User: The target is the bacterial RNA-binding protein KhpA: MVELVEYIAKNLVENPQKVEITSVKEKDELRITLRVEQNDMGKVIGKQGKIAKAIRSILKAVSLKENIKVNLEIEEIK

The starting design is an antibody Fv: VH: QVQLQQSGAELMKPGASVKISCKATGYNFPITFMAWVKQRPGHGLEWIGEILPLVSQANYNEKFKGKATFTADTSSNTAYMQLSSLTSEDSAVYYCARKSLSSMAYDYWGQGTTLTVSS VL: DIQMTQTTSSLSASLGDRVTISCRASQDIDDDLNWYQQKPDGTVKLLIYYADELESGVPSRFSGSGSGTDYSLTISNLEQEDIATYFCQQGKSDTPTFGGGTKLEIK

Predicted complex (target, then binder):
């Protein structure tokens, strides 16, 4: 799951070396945080959040098949 | 180069089943949704549904639940749509189309597969 | 489902003309509107996504505009290769839907 998010994000952003991913597993839920540079926020969010929604739909498809709840947060690197 | 190559035209009798293939090249097939679209004269284009090949998870238009079944084979980069219990209403051209991650639009389409169900 | 309406089903124009094809959604689709070209041989090509974004490799004589429920595709300086049927498609809902198409012919 984390590797999938990493692969997708690195194909969307201008600076793939500044992509950071952390995750926390809580019982039956995997919480993934994707962090990118400010200049790359628009490339992972997209107009009206459309690209973020696309990433979440891929993760939802995987979560349904593997029976794991997945939550994705997208943040700027501080 | 992204390319979607569909199987050839089919002539079927009512009540039969048919399986249409869509072979993908030139991109990461497993993580890219593949959609299927029906085109009949006078009815325009209808989205049948989509599949994520990596996990074979399909989302169907409610109208086509029970009619269409999607599968995918990531070893051959080929998506399949099976249509069951064929009637004359199933006579159409069927397209596969990939959903671009960067635009969320269907940026590449197969050449179409003509299905004729004889009455 | 969100209904997509292209009220003009057929359109004739001359080479060099500027033509505009309209598309209306039954509800606000937040610019999530794509335009496709289908050639007479059945080949389908993406032209415009997100209402006004030109797909890579598409000639600049194609442009999209609109917002809310009302959208348009404009072809300036019409060429012979533009003979096709043009479809709009909304991506706002979980079930994408298409307009009925507008067939463009050259006089």
């Amino acid at each position: 799951m984390v590797e999938l998010v990493e692969y997708i994000a690195k194909n969307l952003v201008e600076n793939p070396q500044k992509v950071e991913i952390t995750s926390v597993k809580e019982k039956d839920e995997l919480r993934i945080t994707l962090r990118v540079e400010q200049n790359d926020m628009g490339k992972v969010i997209g107009k009206q959040g459309k690209i973020a929604k696309a990433i979440r739909s891929i993760l939802k498809a995987v979560s349904l098949k593997e029976n794991i709840k997945v939550n994705l947060e997208i943040e700027e690197i501080k | 180069q992204v390319q979607l190559q569909q199987s050839g035209a089919e002539l079927m009798k009512p009540g039969a089943s048919v399986k249409i293939s869509c072979k993908a090249t030139g991109y990461n097939f497993p993580i890219t949704f593949m959609a299927w679209v029906k085109q009949r004269p006078g009815h325009g284009l209808e989205w049948i549904g989509e599949i994520l090949p990596l996990v074979s998870q399909a989302n169907y238009n409610e109208k086509f639940k029970g009619k269409a079944t999607f599968t995918a084979d990531t070893s051959s980069n080929t998506a399949y749509m099976q249509l069951s219990s064929l009637t004359s209403e199933d006579s159409a051209v069927y397209y596969c189309a990939r959903k671009s991650l960067s635009s969320m639009a269907y940026d590449y389409w197969g050449q179409g597969t003509t299905l004729t169900v004889s009455s | 489902d969100i209904q997509m309406t292209q009220t003009t089903s057929s359109l004739s124009a001359s080479l060099g003309d500027r033509v505009t094809i309209s598309c209306r959604a039954s509800q606000d689709i937040d610019d999530d509107l794509n335009w496709y070209q289908q050639k007479p041989d059945g080949t389908v090509k993406l032209l415009i996504y997100y209402a006004d974004e030109l797909e890579s490799g598409v000639p600049s004589r194609f442009s999209g505009s609109g917002s809310g429920t009302d959208y348009s595709l404009t072809i300036s300086n019409l060429e012979q290769e533009d003979i096709a049927t043009y479809f709009c498609q909304q991506g706002k809902s979980d079930t994408p839907t298409f307009g009925g198409g507008t067939k463009l012919e050259i006089k």

How does it sit?

Model: It lies across a mostly helical face. All structures and outcomes here are predicted, and none is measured. Numbering is sequential along each chain; binder residues carry HC (heavy chain) or LC (light chain), and unprefixed residues are the target's.

The HC covers a largely nonpolar patch: HC Asn28 and HC Ile31 meet Tyr7, HC Phe33 and HC Leu52 meet Ile58, and HC Leu101 reaches Ile8 and Leu12. The LC faces lysines, with LC Asp32 forming a salt bridge to Lys50, and LC Asp52 and LC Glu53 to Lys47.

User: What does the first round, LC Tyr50Ile in CDR-L2, do?

Model: It makes a far better predicted binder and becomes the working design. The tyrosine lay against Lys47 and Lys50; isoleucine keeps both and adds Gln48. Elsewhere, contacts appear between HC Ser102 and Ile51, HC Met104 and Lys53, and LC Glu53 and Lys47. A compact side chain may nestle against the lysines' hydrocarbon stems and let neighbouring loops settle.

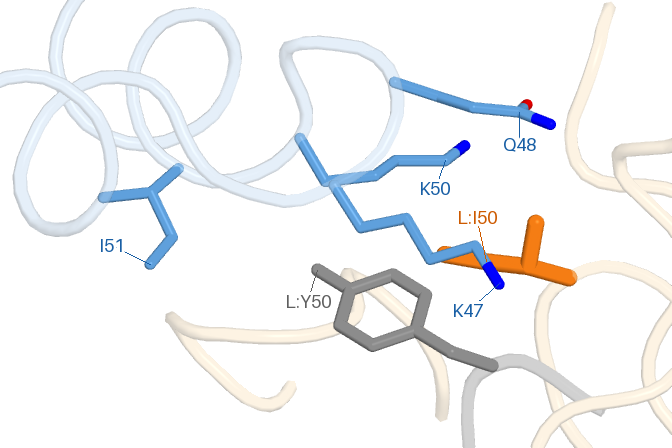
LC Tyr50Ile beside Lys47, Gln48, Lys50 and Ile51, with the old side chain gray, the new one orange and target residues blue. Only one of the repeated predictions is pictured each time, with dashes for its possible hydrogen bonds; a bond that most other predictions lack is treated as absent in the text.

User: And LC Ile50Met?

Model: By the model, that is far less likely to bind, so isoleucine stays. Methionine touches the same residues, but the HC loses contact with Ile51, Ala54 and Leu64. Perhaps a longer, flexible chain holds the binder in place less well.

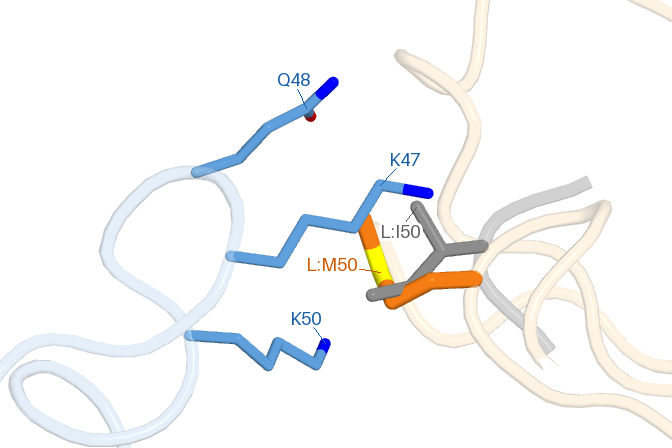
LC Ile50Met with Lys47, Gln48 and Lys50.

User: What about LC Ile50Thr?

Model: This is a poorer predicted binder and is dropped. Threonine retains Lys50 but lets go of Lys47 and Gln48. It branches like isoleucine, yet is probably too short and polar to cover the same surface.

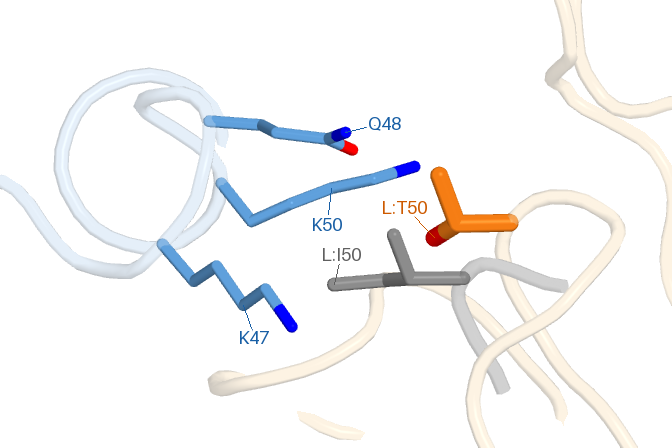
LC Ile50Thr with Lys47, Gln48 and Lys50.

User: How do HC Met104Pro and LC Lys92Tyr fare together, one in each CDR3?

Model: The pair is more likely to bind, by the model, and both join the working design. HC Met104 rested on Lys53 and Ala54; proline rests on Lys50 and Ala54. LC Lys92 only grazed Lys53, whereas tyrosine makes a backbone hydrogen bond with it. LC Asp30 gains one with Lys50, and the HC adds Ile55 and Lys65, though the Ile51 and Gln48 contacts from the first round go.

Proline may stiffen its loop, and removing a positive charge near lysines may ease repulsion, but neither change can be credited alone.

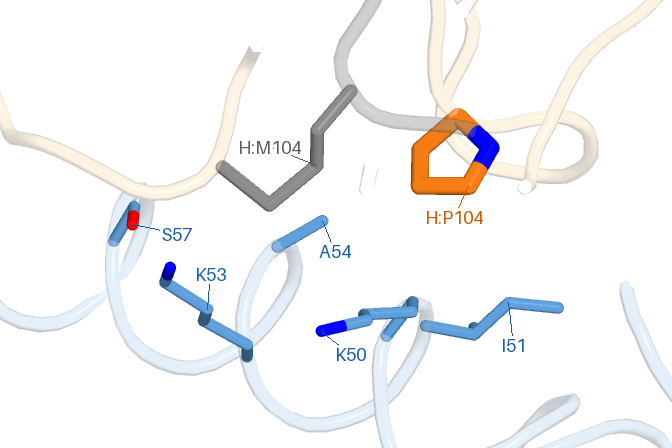
HC Met104Pro with Lys50, Ile51, Lys53, Ala54 and Ser57.

User: What happens with HC Phe33Leu in CDR-H1?

Model: Predicted binding is poorer, so phenylalanine remains. Both side chains touch Ser57 and Ile58, leaving the drop unexplained by contacts. The broad ring may simply cover the helix more fully.

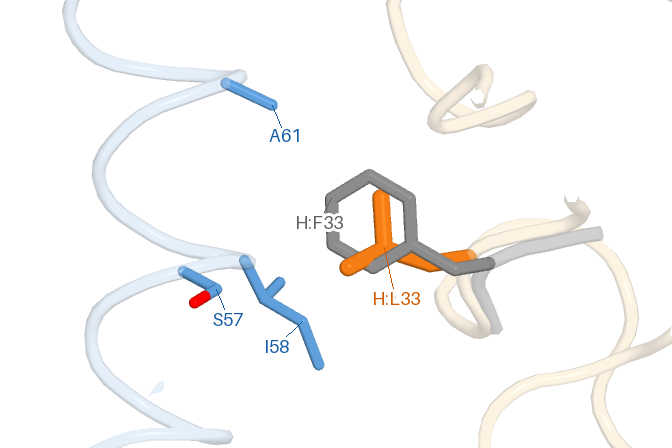
HC Phe33Leu with Ser57, Ile58 and Ala61.

User: And HC Gln57Glu in CDR-H2?

Model: The model rates it about as likely to bind, and glutamine stays. Glutamate keeps Ala61 and Lys65 but loses Leu64. Despite its negative charge, no salt bridge to Lys65 appears.

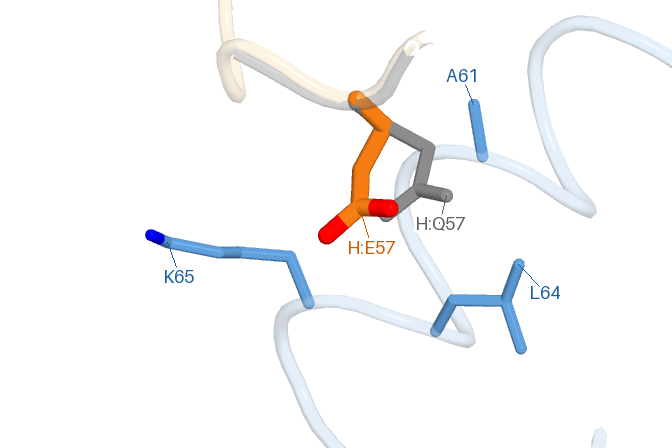
HC Gln57Glu with Ala61, Leu64 and Lys65.

User: What comes of HC Leu101Val in CDR-H3?

Model: A better predicted binder results, and it becomes the working design. Leucine was touching Ile8, Ala54 and Ile55; valine touches Leu12 instead. LC Gly91 gains a backbone hydrogen bond with Lys53, while LC Glu53 loses its salt bridge to Lys47. These exchanges don't clearly explain the gain, though a smaller nonpolar residue may seat more easily here.

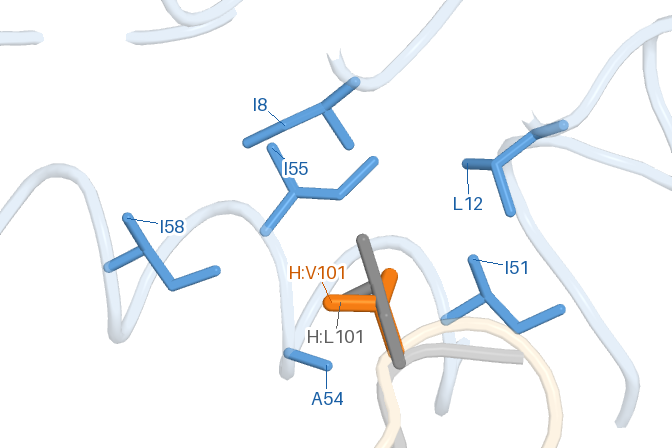
HC Leu101Val with Ile8, Leu12, Ile51, Ala54, Ile55 and Ile58.

User: How about HC Val55Pro in CDR-H2, with LC Ile50Leu?

Model: Together they are far less likely to bind, by the model, and neither is kept. The contacts give no explanation: proline still meets Val62 and Lys65, leucine preserves isoleucine's contacts with Lys47 and Lys50, and HC Ser56 even gains a backbone hydrogen bond with Lys65. Proline's constrained backbone, leucine's different branching, or both could be responsible.

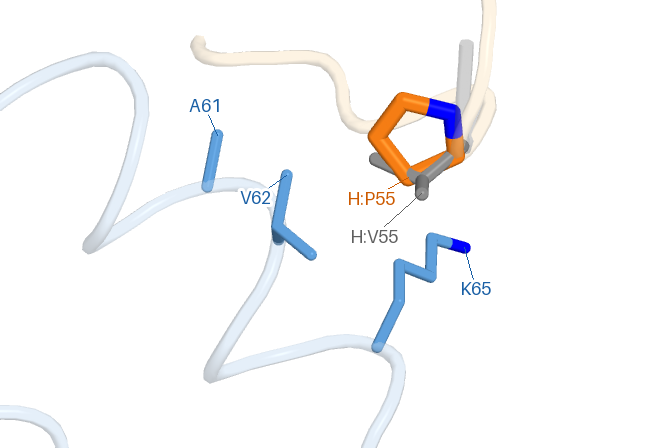
HC Val55Pro with Ala61, Val62 and Lys65.

User: What do LC Asp30Glu and LC Asp31Ala do in CDR-L1?

Model: Predicted binding is essentially unchanged, and the aspartates stay. LC Asp30 had a salt bridge and backbone hydrogen bond with Lys50, and LC Asp31 a hydrogen bond with Gln48; their replacements only brush the target. LC Ile50 also loses its backbone hydrogen bond with Lys47. These bonds seem dispensable, perhaps because water competes for them.

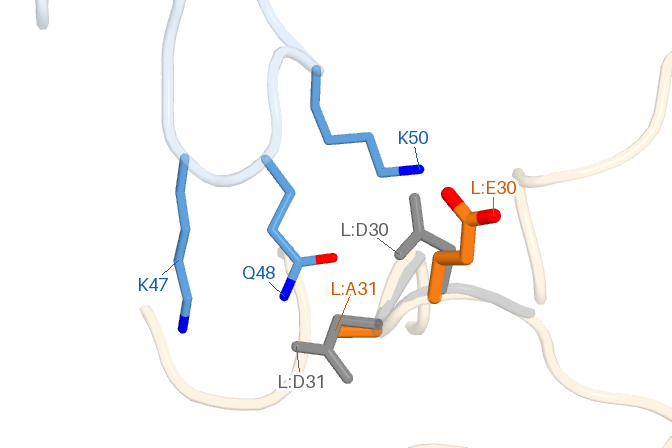
LC Asp30Glu and LC Asp31Ala with Lys47, Gln48 and Lys50.

User: And LC Asp31Thr alone?

Model: It is neither a better nor a poorer predicted binder, and isn't adopted. Threonine gives up the Gln48 hydrogen bond and just skims Gln48 and Lys50. LC Glu53 regains its salt bridge, while LC Ile50 loses its hydrogen bond and HC Gln57 leaves Lys65. This position appears tolerant.

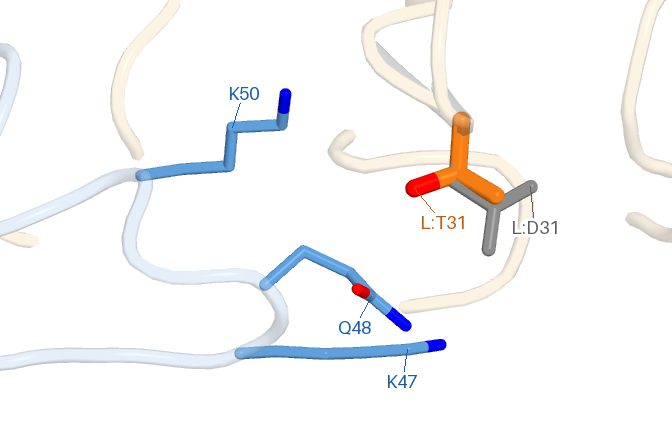
LC Asp31Thr with Lys47, Gln48 and Lys50.

User: What does LC Ile50Tyr, restoring the starting residue, do now?

Model: The design becomes a far poorer predicted binder, so isoleucine is retained. Tyrosine still lies against Lys47 and Lys50, but the backbone hydrogen bond with Lys47 disappears. So do LC Asp30's hydrogen bond with Lys50 and the bonds from LC Asp32 and LC Gly91 to Lys53, although HC Pro104 picks up Ala54. As the first round suggests, the bulky ring may keep nearby loops from settling.

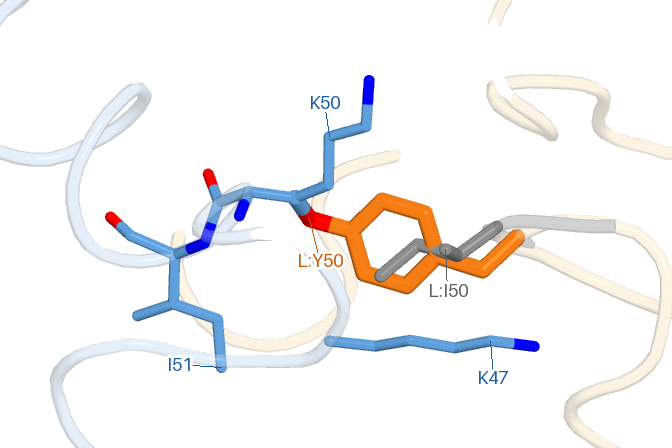
LC Ile50Tyr with Lys47, Lys50 and Ile51.

User: How does HC Gln57Glu fare with HC Val101 in place?

Model: Again the likelihood of binding holds level, by the model, and glutamine stays. Glutamate keeps Ala61 and Lys65 and drops Leu64, while HC Val55 adds Ala61. The charge seems to bring no net benefit.

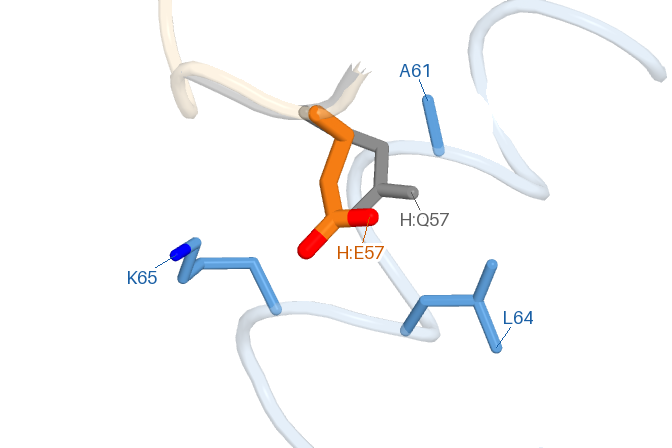
HC Gln57Glu with Ala61, Leu64 and Lys65.

User: What about HC Leu52Trp in CDR-H2?

Model: That variant is far less likely to bind, by the model, and is discarded. Leucine sat against Ile58 and Ala61; with tryptophan, the binder cannot be placed reliably, so its contacts are unknown. The large ring plausibly has no room against the helix.

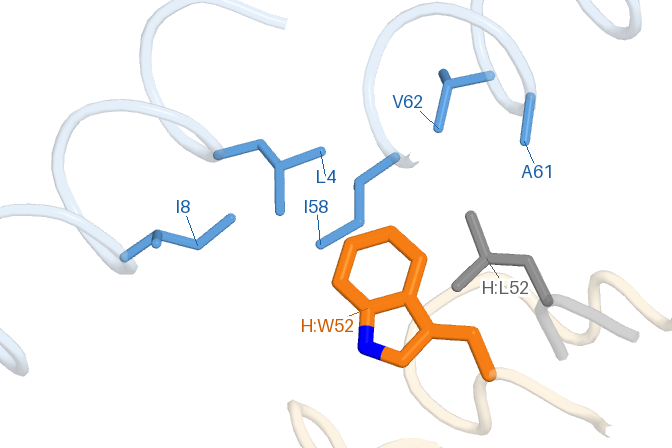
HC Leu52Trp with Leu4, Ile8, Ile58, Ala61 and Val62.

User: And HC Val55Asp with LC Asp31Thr?

Model: This gives a far poorer predicted binder, and neither change is carried forward. HC Val55 lay against Val62 and Lys65, and LC Asp31 bonded to Gln48, but the variant has no trustworthy arrangement. Since LC Asp31Thr alone made little difference, HC Val55Asp is the likely cause. Pressing a carboxylate against nonpolar Val62 would be costly, even near a lysine.

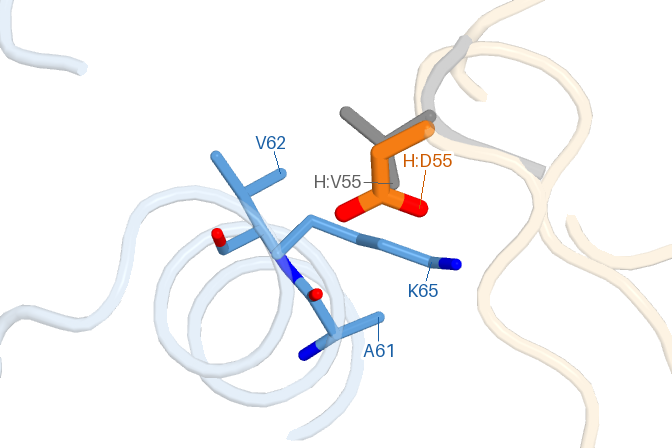
HC Val55Asp with Ala61, Val62 and Lys65, the variant laid onto the earlier design's pose.

User: What follows from HC Leu52Ile with LC Asp31Asn?

Model: By the model, binding is far less likely, so the working design stands. Isoleucine keeps Ile58 but loses Ala61, and HC Gln57 leaves Leu64 and Lys65. Asparagine preserves the Gln48 hydrogen bond and rests against that residue; at Lys47, LC Ile50's hydrogen bond goes and LC Glu53's salt bridge returns. The tolerance of LC position 31 points toward isoleucine's shape as the problem, though this round doesn't isolate it.

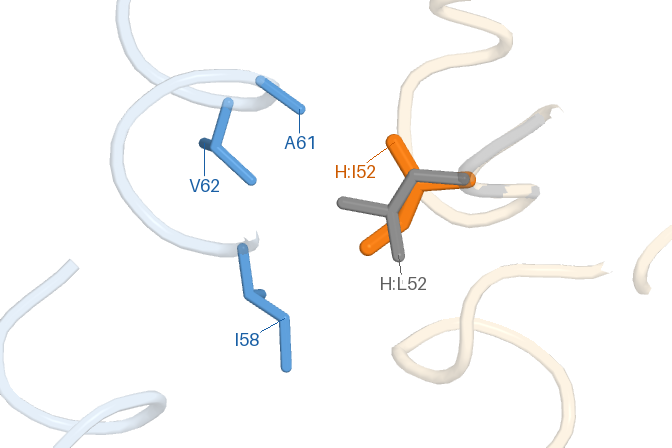
HC Leu52Ile with Ile58, Ala61 and Val62.

User: And HC Ser56Thr, in CDR-H2?

Model: Predicted binding stays about the same, and serine remains. Serine hardly reached Lys65, while threonine shows a backbone hydrogen bond with it, evidently without much benefit.

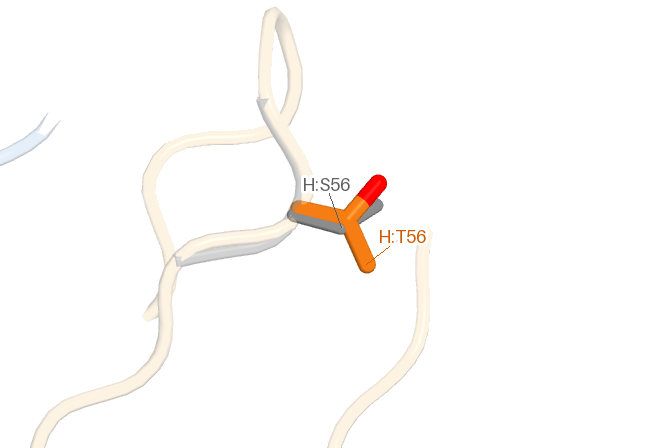
HC Ser56Thr, with no target residue close enough to be drawn.

User: Which design is best overall?

Model: The one carrying LC Tyr50Ile, LC Lys92Tyr, HC Met104Pro and HC Leu101Val. It is a far better predicted binder than the start, with a confidently modelled interface.

Its sequence is: VH: QVQLQQSGAELMKPGASVKISCKATGYNFPITFMAWVKQRPGHGLEWIGEILPLVSQANYNEKFKGKATFTADTSSNTAYMQLSSLTSEDSAVYYCARKSVSSPAYDYWGQGTTLTVSS VL: DIQMTQTTSSLSASLGDRVTISCRASQDIDDDLNWYQQKPDGTVKLLIYIADELESGVPSRFSGSGSGTDYSLTISNLEQEDIATYFCQQGYSDTPTFGGGTKLEIK

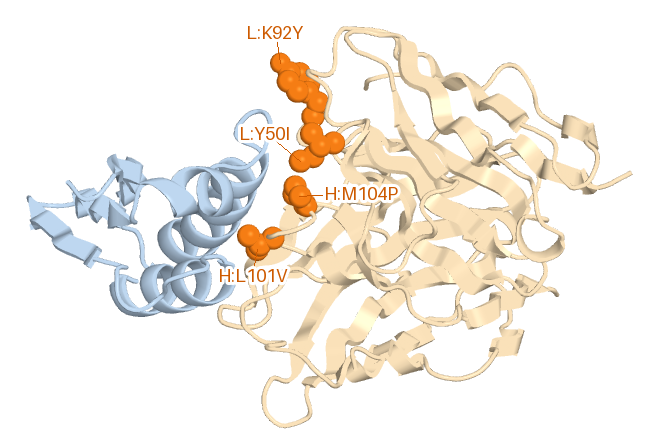
The whole final complex, with the target pale blue, the binder pale orange and side chains that differ from the start as orange spheres.

User: So what does this target want from a binder?

Model: The predictions favor closely fitting nonpolar side chains. LC position 50, against Lys47 and Lys50, prefers isoleucine over tyrosine, methionine or threonine. Along the helix from Ser57 to Lys65, they favor an aromatic ring at HC 33, leucine at HC 52 and valine at HC 55. Near Leu12, valine suits HC 101 better than leucine, and HC Pro104 with LC Tyr92 is favored as a pair.

Acidic LC residues complement the lysines, with LC Asp32 and LC Asp52 forming salt bridges, though neither is varied here. LC 30, LC 31, HC 56 and HC 57 tolerate the changes tried. The predictions argue against bulk at LC 50 or HC 52 and negative charge at HC 55. They also advise caution with similar-looking nonpolar swaps, which can fare much worse while touching nearly the same residues.